A binder for this site on a thiol reductase thioredoxin from Burkholderiales has to deal with two kinds of chemistry at once. A strand and a helix of the target present nonpolar side chains, while the loops around them carry acidic groups and exposed backbone. Covering nonpolar surface is generally favorable, but polar groups stripped of their water need new partners.

Target sequence: MPSLNSDKKSWWMLCLCAEWCNVCRALRPEFESLATDWPHIRFAWVDVEDEEALVGELEIETFPTLLIGDADEVRFLGPVQPRAQVLARLLAGLTSGDGVALDDSLALAALKAVIQSRG

Starting minibinder, 84 residues: GLTLAQVEEVGRAIAAKLREKLGPDSVRALQVIRIEDDLFLIVIQYVNAEGRLKDPVIYAEDGRLELQGNDEDVAQIEVEVPAN

Predicted starting complex, target first:
């Protein structure tokens, strides 16, 4: 009998960037293409200057920065090399392991806000 | 190249140095993620001297460590990296 997991929250992978960042603009098409390999994970590109209300008080010092998790838990927040292969391998590692949820209320608030706005 | 166990030991050494500098409760999480055979991420969540929560990411590749971005506390830390 197949398992129904309708109550399980979907993971999101957010790429936090700014319009003026050339590295981010070069990454974006590959980020969007990567989403097709992970149909059960939601991908979102967030311009931290255009969408200040969603980001709130979370401070991002380096672009690109990934914020990964679901509405209950942040699983990763940090700057990354701007390479789709790195993003893909990071996501594979996080989804296959027993990672530790980060206790970061500002990151969780931003993740929740994006999920509510785009979910 | 380095093994997962060796990179985990490096991550623990970095965390220990942070605790020496900032106090025993400063480090909140340590995670090592293997990206490729010779590429790992060391992810550390800690509270700095100003009480701010920090999330530095350190790339470990080919026996070398590279801090991604700017983190004043982690940039000052010296640890031994095992030889191949």
């Amino acid at each position: 009998m197949p398992s129904l997991n309708s109550d399980k929250k979907s993971w999101w992978m957010l790429c936090l960037c700014a319009e003026w960042c050339n590295v981010c603009r070069a990454l974006r098409p590959e980020f969007e293409s990567l989403a097709t390999d992970w149909p059960h994970i939601r991908f979102a590109w967030v311009d931290v200057e255009d969408e200040e209300a969603l980001v709130g008080e979370l401070e991002i010092e380096t672009f690109p920065t990934l914020l990964i998790g679901d509405a209950d838990e942040v699983r990763f927040l940090g700057p990354v090399q701007p390479r789709a292969q790195v993003l893909a391998r990071l996501l594979a590692g996080l989804t296959s392991g027993d990672g530790v949820a980060l206790d970061d209320s500002l990151a969780l608030a931003a993740l929740k806000a994006v999920i509510q706005s785009r979910g | 190249g380095l093994t997962l166990a060796q990179v985990e030991e490096v991550g623990r050494a970095i965390a220990a140095k942070l605790r020496e500098k900032l106090g025993p409760d400063s480090v909140r999480a340590l995670q090592v993620i293997r990206i490729e055979d010779d590429l790992f991420l060391i992810v550390i969540q800690y509270v700095n001297a100003e009480g701010r929560l920090k999330d530095p990411v350190i790339y470990a590749e080919d026996g070398r460590l590279e801090l991604q971005g700017n983190d004043e506390d982690v940039a000052q830390i010296e640890v031994e990296v095992p030889a191949n």

In the starting model, the binder's strands lie against target F76, P79, L90 and L94, with target E61 and D104 nearby. The structures and binding effects described here are all computed, not measured. Each variant is made from the best design so far, called the parent, and compared with it. Substitutions are always in the binder.

## Variant 1: position 54

The substitution is K to L at position 54, in the third strand, where the lysine forms a salt bridge with target E61. Against the target, the variant is predicted to perform on par with the parent, which stays. The leucine finds no lasting partner, so the bridge seems to be worth little, as is common for ion pairs exposed to water.

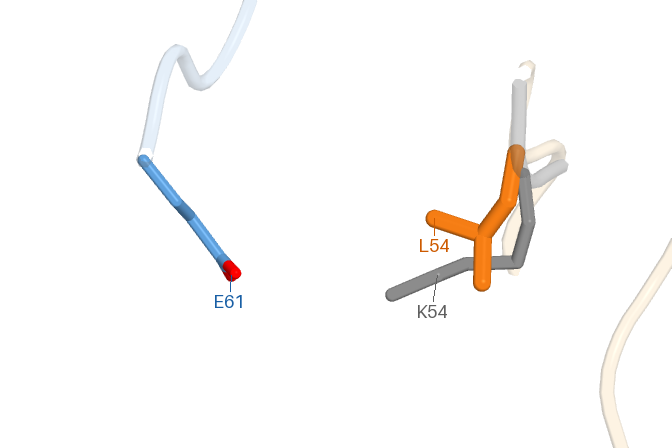
K to L at position 54 beside target E61, with the old side chain gray, the new one orange and the target blue. Here and below, any dashes link polar atoms that lie close in one sampled model; the text follows the consensus of the predictions, so the two can differ.

## Variant 2: positions 54 and 70

K to I at position 54 replaces the same lysine, and N to V at position 70 changes a loop residue that grazes target E61 and T62. Together they compromise predicted affinity. The modelled binder has no reliable placement, so contacts cannot explain the loss, and neither substitution can be blamed alone.

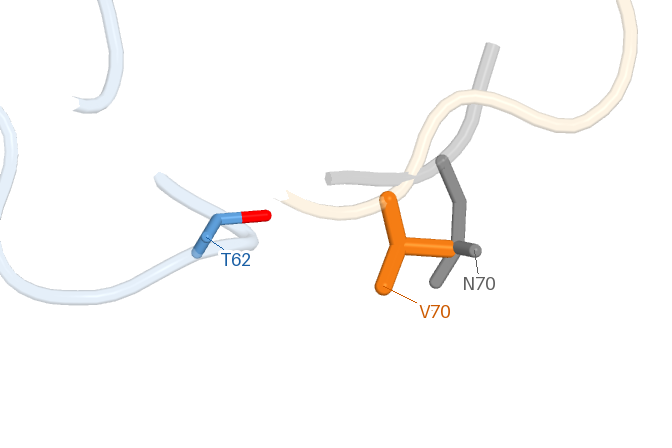
N to V at position 70, with target T62.

## Variant 3: position 31

Q to R at position 31 alters a first-strand residue in faint contact with target R75, L94, G99 and V100. One would expect this variant to bind about as tightly as the parent. Arginine skims the same residues, apparently finding no use for its charge, and the glutamine stays.

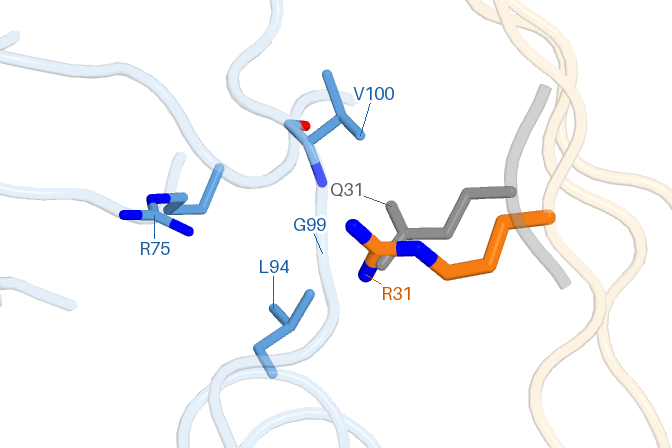
Q to R at position 31, with target R75, L94, G99 and V100.

## Variant 4: position 55

D to N at position 55 replaces a loop aspartate lying near another negative charge, target D104. The variant is predicted to perform far better and becomes the parent. Asparagine, similar in size but neutral, packs against target L77. Relief of repulsion may contribute, but charge need not be the main cause: an amide also differs in hydrogen bonding and may simply fit this spot better than a short carboxylate.

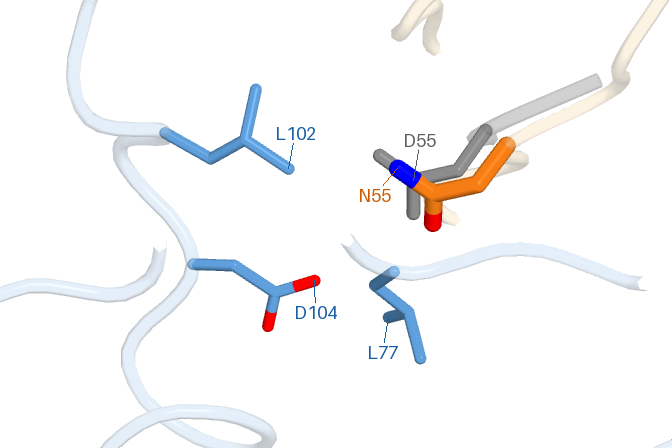
D to N at position 55, with target L77, L102 and D104.

## Variant 5: position 4

L to R at position 4 changes a first-helix residue that has no consistent contact with the target. The substitution boosts predicted affinity and is carried forward. The arginine forms a salt bridge with target D98, while binder Q31 gains hydrogen bonds to the backbone of target R75 and V100 and rests against target G99. The new bridge plausibly steadies this target loop against the binder's first strand.

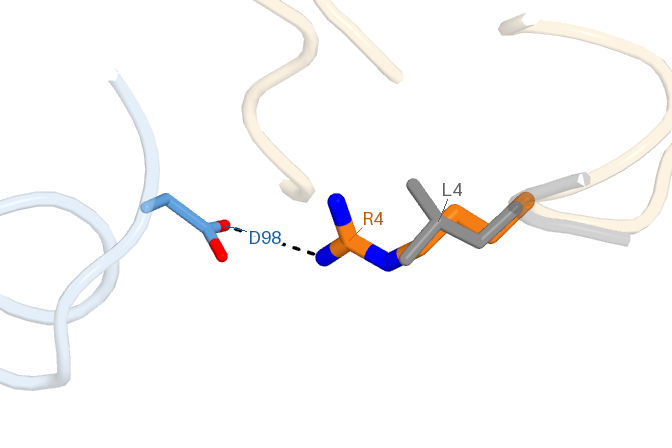
L to R at position 4, with target D98.

## Variant 6: positions 55 and 59

N to W at position 55 comes with Y to D at position 59. The asparagine touches target L77, while the fourth-strand tyrosine lies against target Q81 and V86 and hydrogen bonds to the backbone of the former. One would expect this variant to bind far more weakly than the parent.

Tryptophan contacts target L58, L77 and G78, and aspartate hydrogen bonds to target Q81 without the ring's packing. Binder Q31 and R34 also lose their hydrogen bonds to the target. The bulky tryptophan may shift the binder, the tyrosine may be missed, or both.

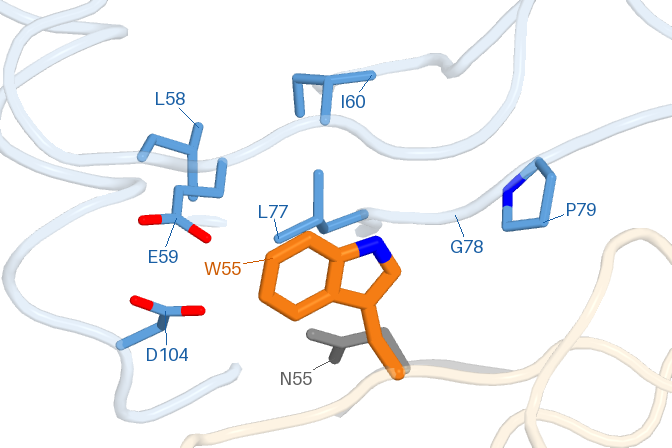
N to W at position 55, with target residues including L58, L77 and G78.

## Variant 7: positions 29 and 55

A to S at position 29 changes a first-strand residue that brushes target V100 and L102, and N to Y at position 55 changes the neighbor of target L77. The variant is predicted to perform worse than the parent. Serine only grazes target L102, while tyrosine meets target L77, G78 and P79 and hydrogen bonds to the backbone of target E59. These added contacts do not explain a loss, and either substitution could be responsible.

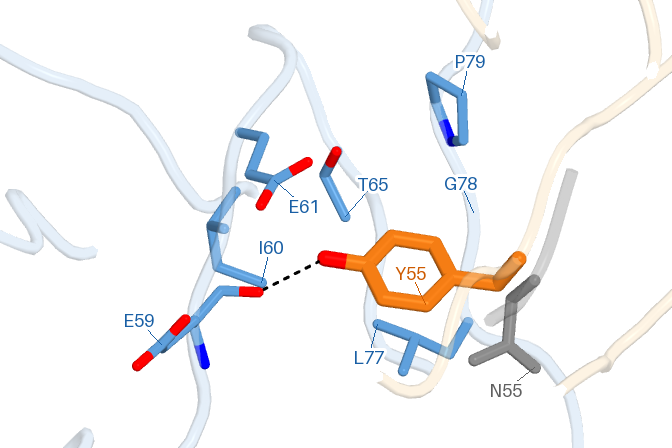
N to Y at position 55, with target residues including E59, L77, G78 and P79.

## Variant 8: position 33

I to L at position 33 reshapes a first-strand side chain nestled among target F76, L90, G93, L94 and D98. Predicted affinity is spared, and the parent stays. Leucine keeps contact with target F76, L94 and D98, which suggests that this largely nonpolar patch accepts either branching pattern.

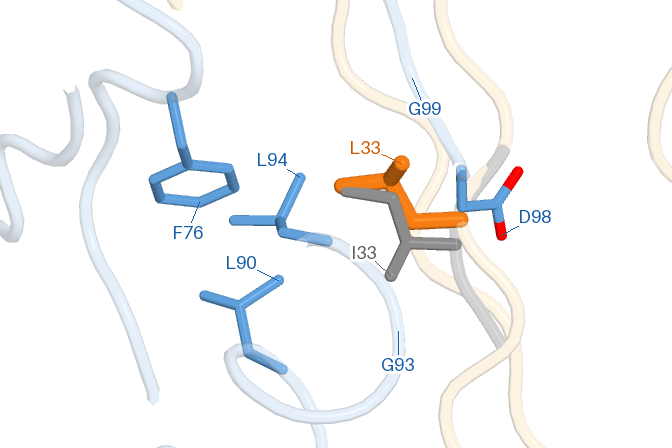
I to L at position 33, with target residues including F76, L90 and L94.

## Variant 9: position 55

N to I at position 55 puts a hydrocarbon in place of the amide that rests on target L77. One would expect far weaker binding than the parent's. Isoleucine touches that same leucine, so the contacts do not account for the drop. Branching close to the backbone may strain the binder's loop, or the position may need a polar group.

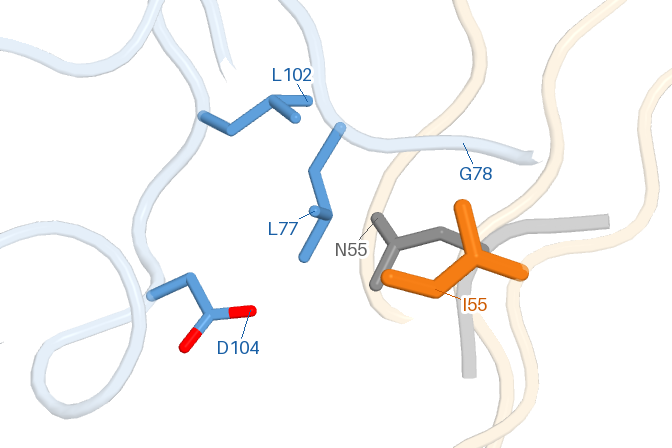
N to I at position 55, with target L77, G78, L102 and D104.

## Variant 10: positions 35 and 70

I to L at position 35 alters a first-strand contact with R89 and L90 of the target helix, and N to A at position 70 trims a residue that just reaches target T62. The variant is predicted to perform better, and both substitutions pass into the parent. Each new residue keeps the same partners, while binder L41 now packs against target F76. The sheet may settle more snugly, though the credit cannot be divided between the two changes.

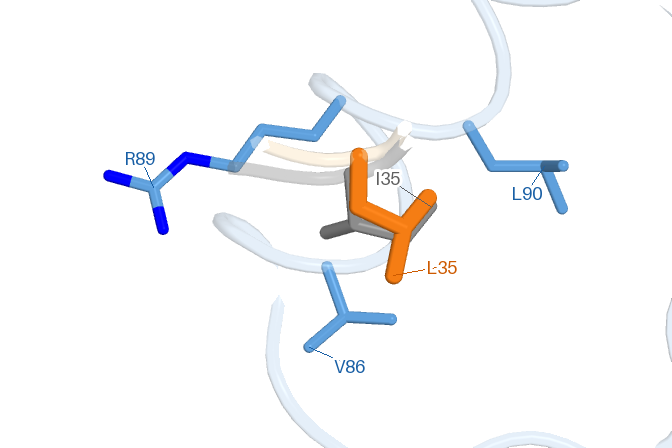
I to L at position 35, with target V86, R89 and L90.

## Variant 11: position 34

R to K at position 34 changes a first-strand residue whose backbone hydrogen bonds to target D98. The substitution leaves computed affinity about where it is and is not kept. Lysine makes the same bond, presumably because a main-chain interaction depends little on which basic side chain is attached.

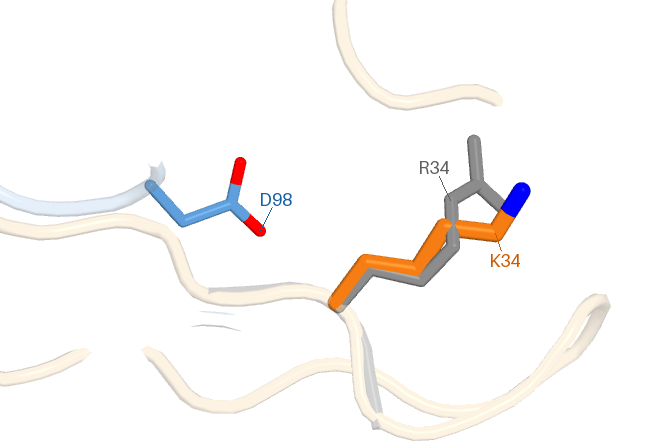
R to K at position 34, with target D98.

## Variant 12: position 68

Q to Y at position 68 enlarges a loop residue lying on target P79, V80 and Q81. One would expect the variant to bind about as tightly as the parent, which stays. Tyrosine keeps those partners, adds target T62 and P82, and hydrogen bonds to the backbone of target F63. The cost of displacing water from these groups may offset the extra contact.

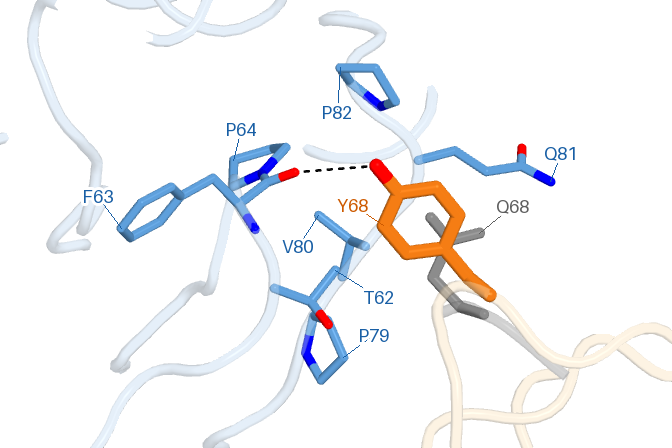
Q to Y at position 68, with target residues including T62, F63, P79 and Q81.

## Variant 13: position 35

L to A at position 35 shortens the side chain that meets target R89 and L90. Against the target, the variant is predicted to perform far worse than the parent. Alanine still touches target R89 but no longer reaches L90, and a new contact between binder Q31 and target V100 does not compensate. This single substitution suggests that nonpolar bulk against the target helix matters greatly.

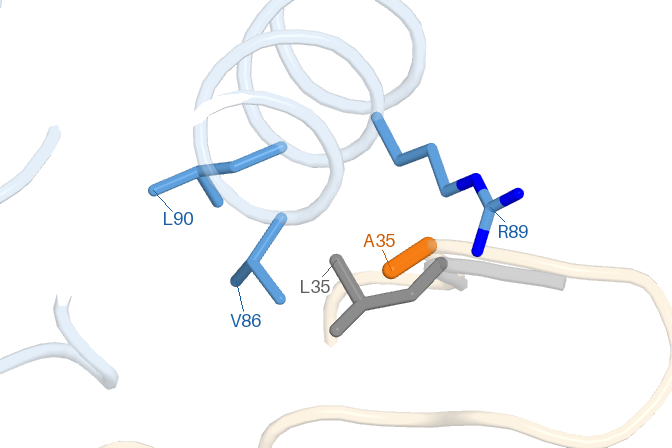
L to A at position 35, with target V86, R89 and L90.

## Variant 14: position 33

I to R at position 33 brings a charge to the patch around target F76, L90 and L94. The substitution compromises predicted affinity. Arginine hydrogen bonds to the backbone of target R75 and D98 but packs only against target L94. Binder R4 loses its salt bridge, and binder Q31 loses its hold on target R75 and G99. The new polar bonds probably cannot repay the lost packing and the disturbance nearby.

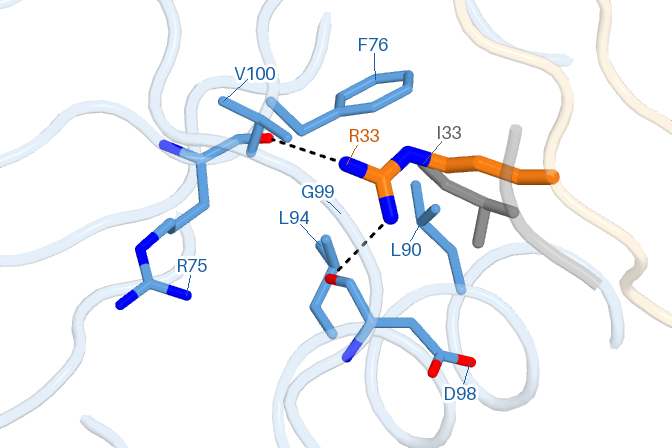
I to R at position 33, with target residues including R75, F76, L94 and D98.

## Variant 15: position 55

N to E at position 55 swaps the amide beside target L77 for an acid. One would expect binding about as tight as the parent's, and the asparagine is retained. Glutamate lies near the like charge of target D104, as the starting aspartate does, so repulsion alone cannot explain this position. Perhaps the longer, more flexible side chain keeps its carboxylate better hydrated.

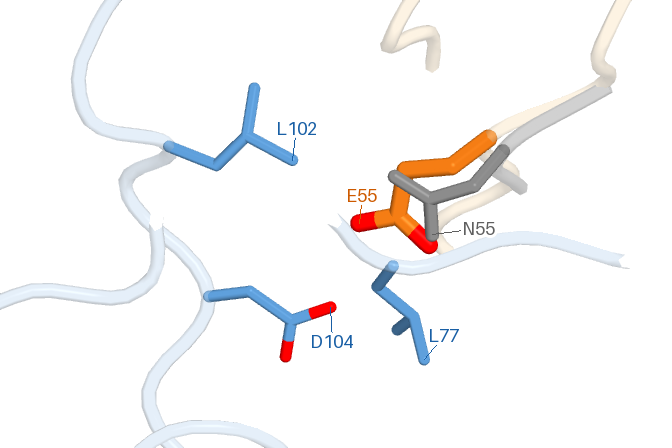
N to E at position 55, with target L77, L102 and D104.

## Variant 16: positions 45 and 69

Q to H at position 45 changes a second-strand residue that now only brushes target L102, D103 and D104. G to H at position 69 adds a side chain to a loop that grazes target T62. The variant is predicted to perform far worse than the parent.

Binder H45 meets target L77 and L102, and binder H69 meets target T62 and P79. However, binder L41 leaves target F76, and binder Q68 leaves target P79. The rings may prop the surfaces apart, or the loop may need glycine's flexibility; the two effects cannot be separated here.

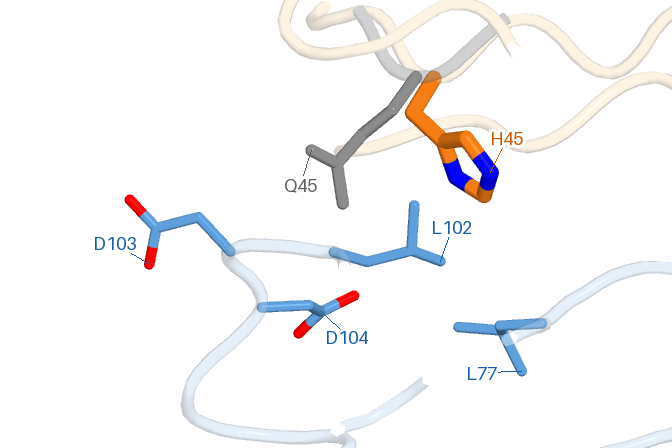
Q to H at position 45, with target L77, L102, D103 and D104.

## Variant 17: position 33

I to H at position 33 places a polar ring where isoleucine contacts target F76, L90, G93, L94 and D98. The substitution lowers modelled affinity. Histidine still touches target F76, L90 and L94, but binder Q31 loses target G99, and binder R34 loses its backbone bond to target D98. A flat, polar ring likely suits this patch less well than an aliphatic chain.

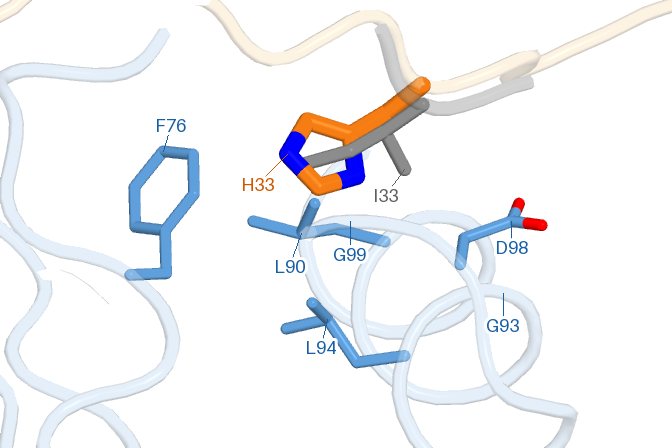
I to H at position 33, with target residues including F76, L90 and L94.

## Variant 18: position 29

A to L at position 29 extends a residue that scarcely reaches target V100 and L102. One would expect the variant to bind more weakly than the parent. Leucine packs against both, but binder Q31 loses its bond to target R75 and its contact with target L102, and binder I33 loses target G93. The added bulk seems to displace neighbors along the strand.

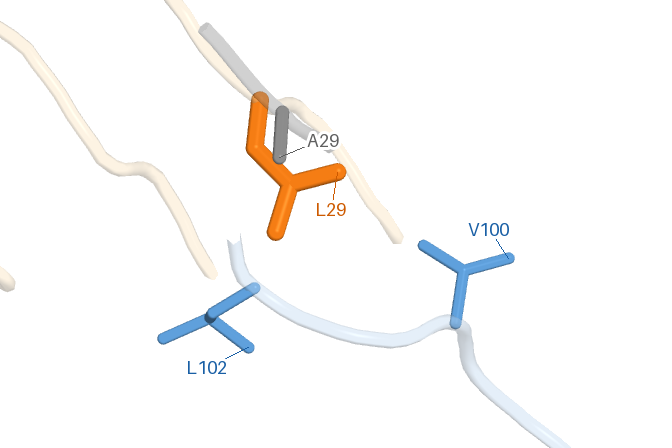
A to L at position 29, with target V100 and L102.

## The resulting design

The best design overall is variant 10, predicted to bind far better than the start. It carries L to R at position 4, I to L at position 35, D to N at position 55 and N to A at position 70, and its interface is modelled with confidence.

Final sequence: GLTRAQVEEVGRAIAAKLREKLGPDSVRALQVIRLEDDLFLIVIQYVNAEGRLKNPVIYAEDGRLELQGADEDVAQIEVEVPAN

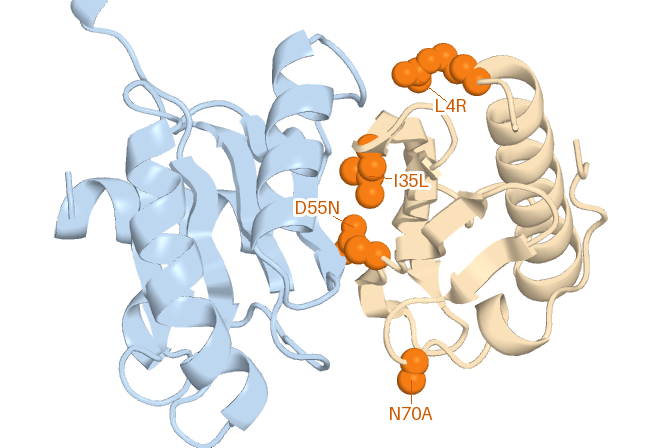
The whole final complex, with the target pale blue, the binder pale orange and the side chains that differ from the start as orange spheres.

## What this target wants

The predictions favor aliphatic side chains on the target's nonpolar strand and helix: isoleucine or leucine at binder position 33 against target F76 and L94, and a leucine-sized residue at position 35 against target R89 and L90. Binder L41 and V43 also cover target F76, and binder V57, Y59 and Q68 follow the target from G78 to Q81, though their individual worth is not established.

Around that core, the favored design has arginine at position 4 to pair with target D98, alongside hydrogen bonds from binder Q31 and the backbone of binder R34. Position 55 does best with asparagine or glutamate, and far less well with aspartate or isoleucine. Positions 31, 34, 54 and 68 each tolerate the substitution tried there alone.

The predictions argue against arginine or histidine at position 33, alanine at 35 and leucine at 29. Aromatic rings at 55, aspartate at 59, histidines at 45 and 69, and isoleucine at 54 with valine at 70 are also suspect, but appear only in paired substitutions. Above all, they disfavor larger side chains that gain contacts of their own while costing their neighbors theirs.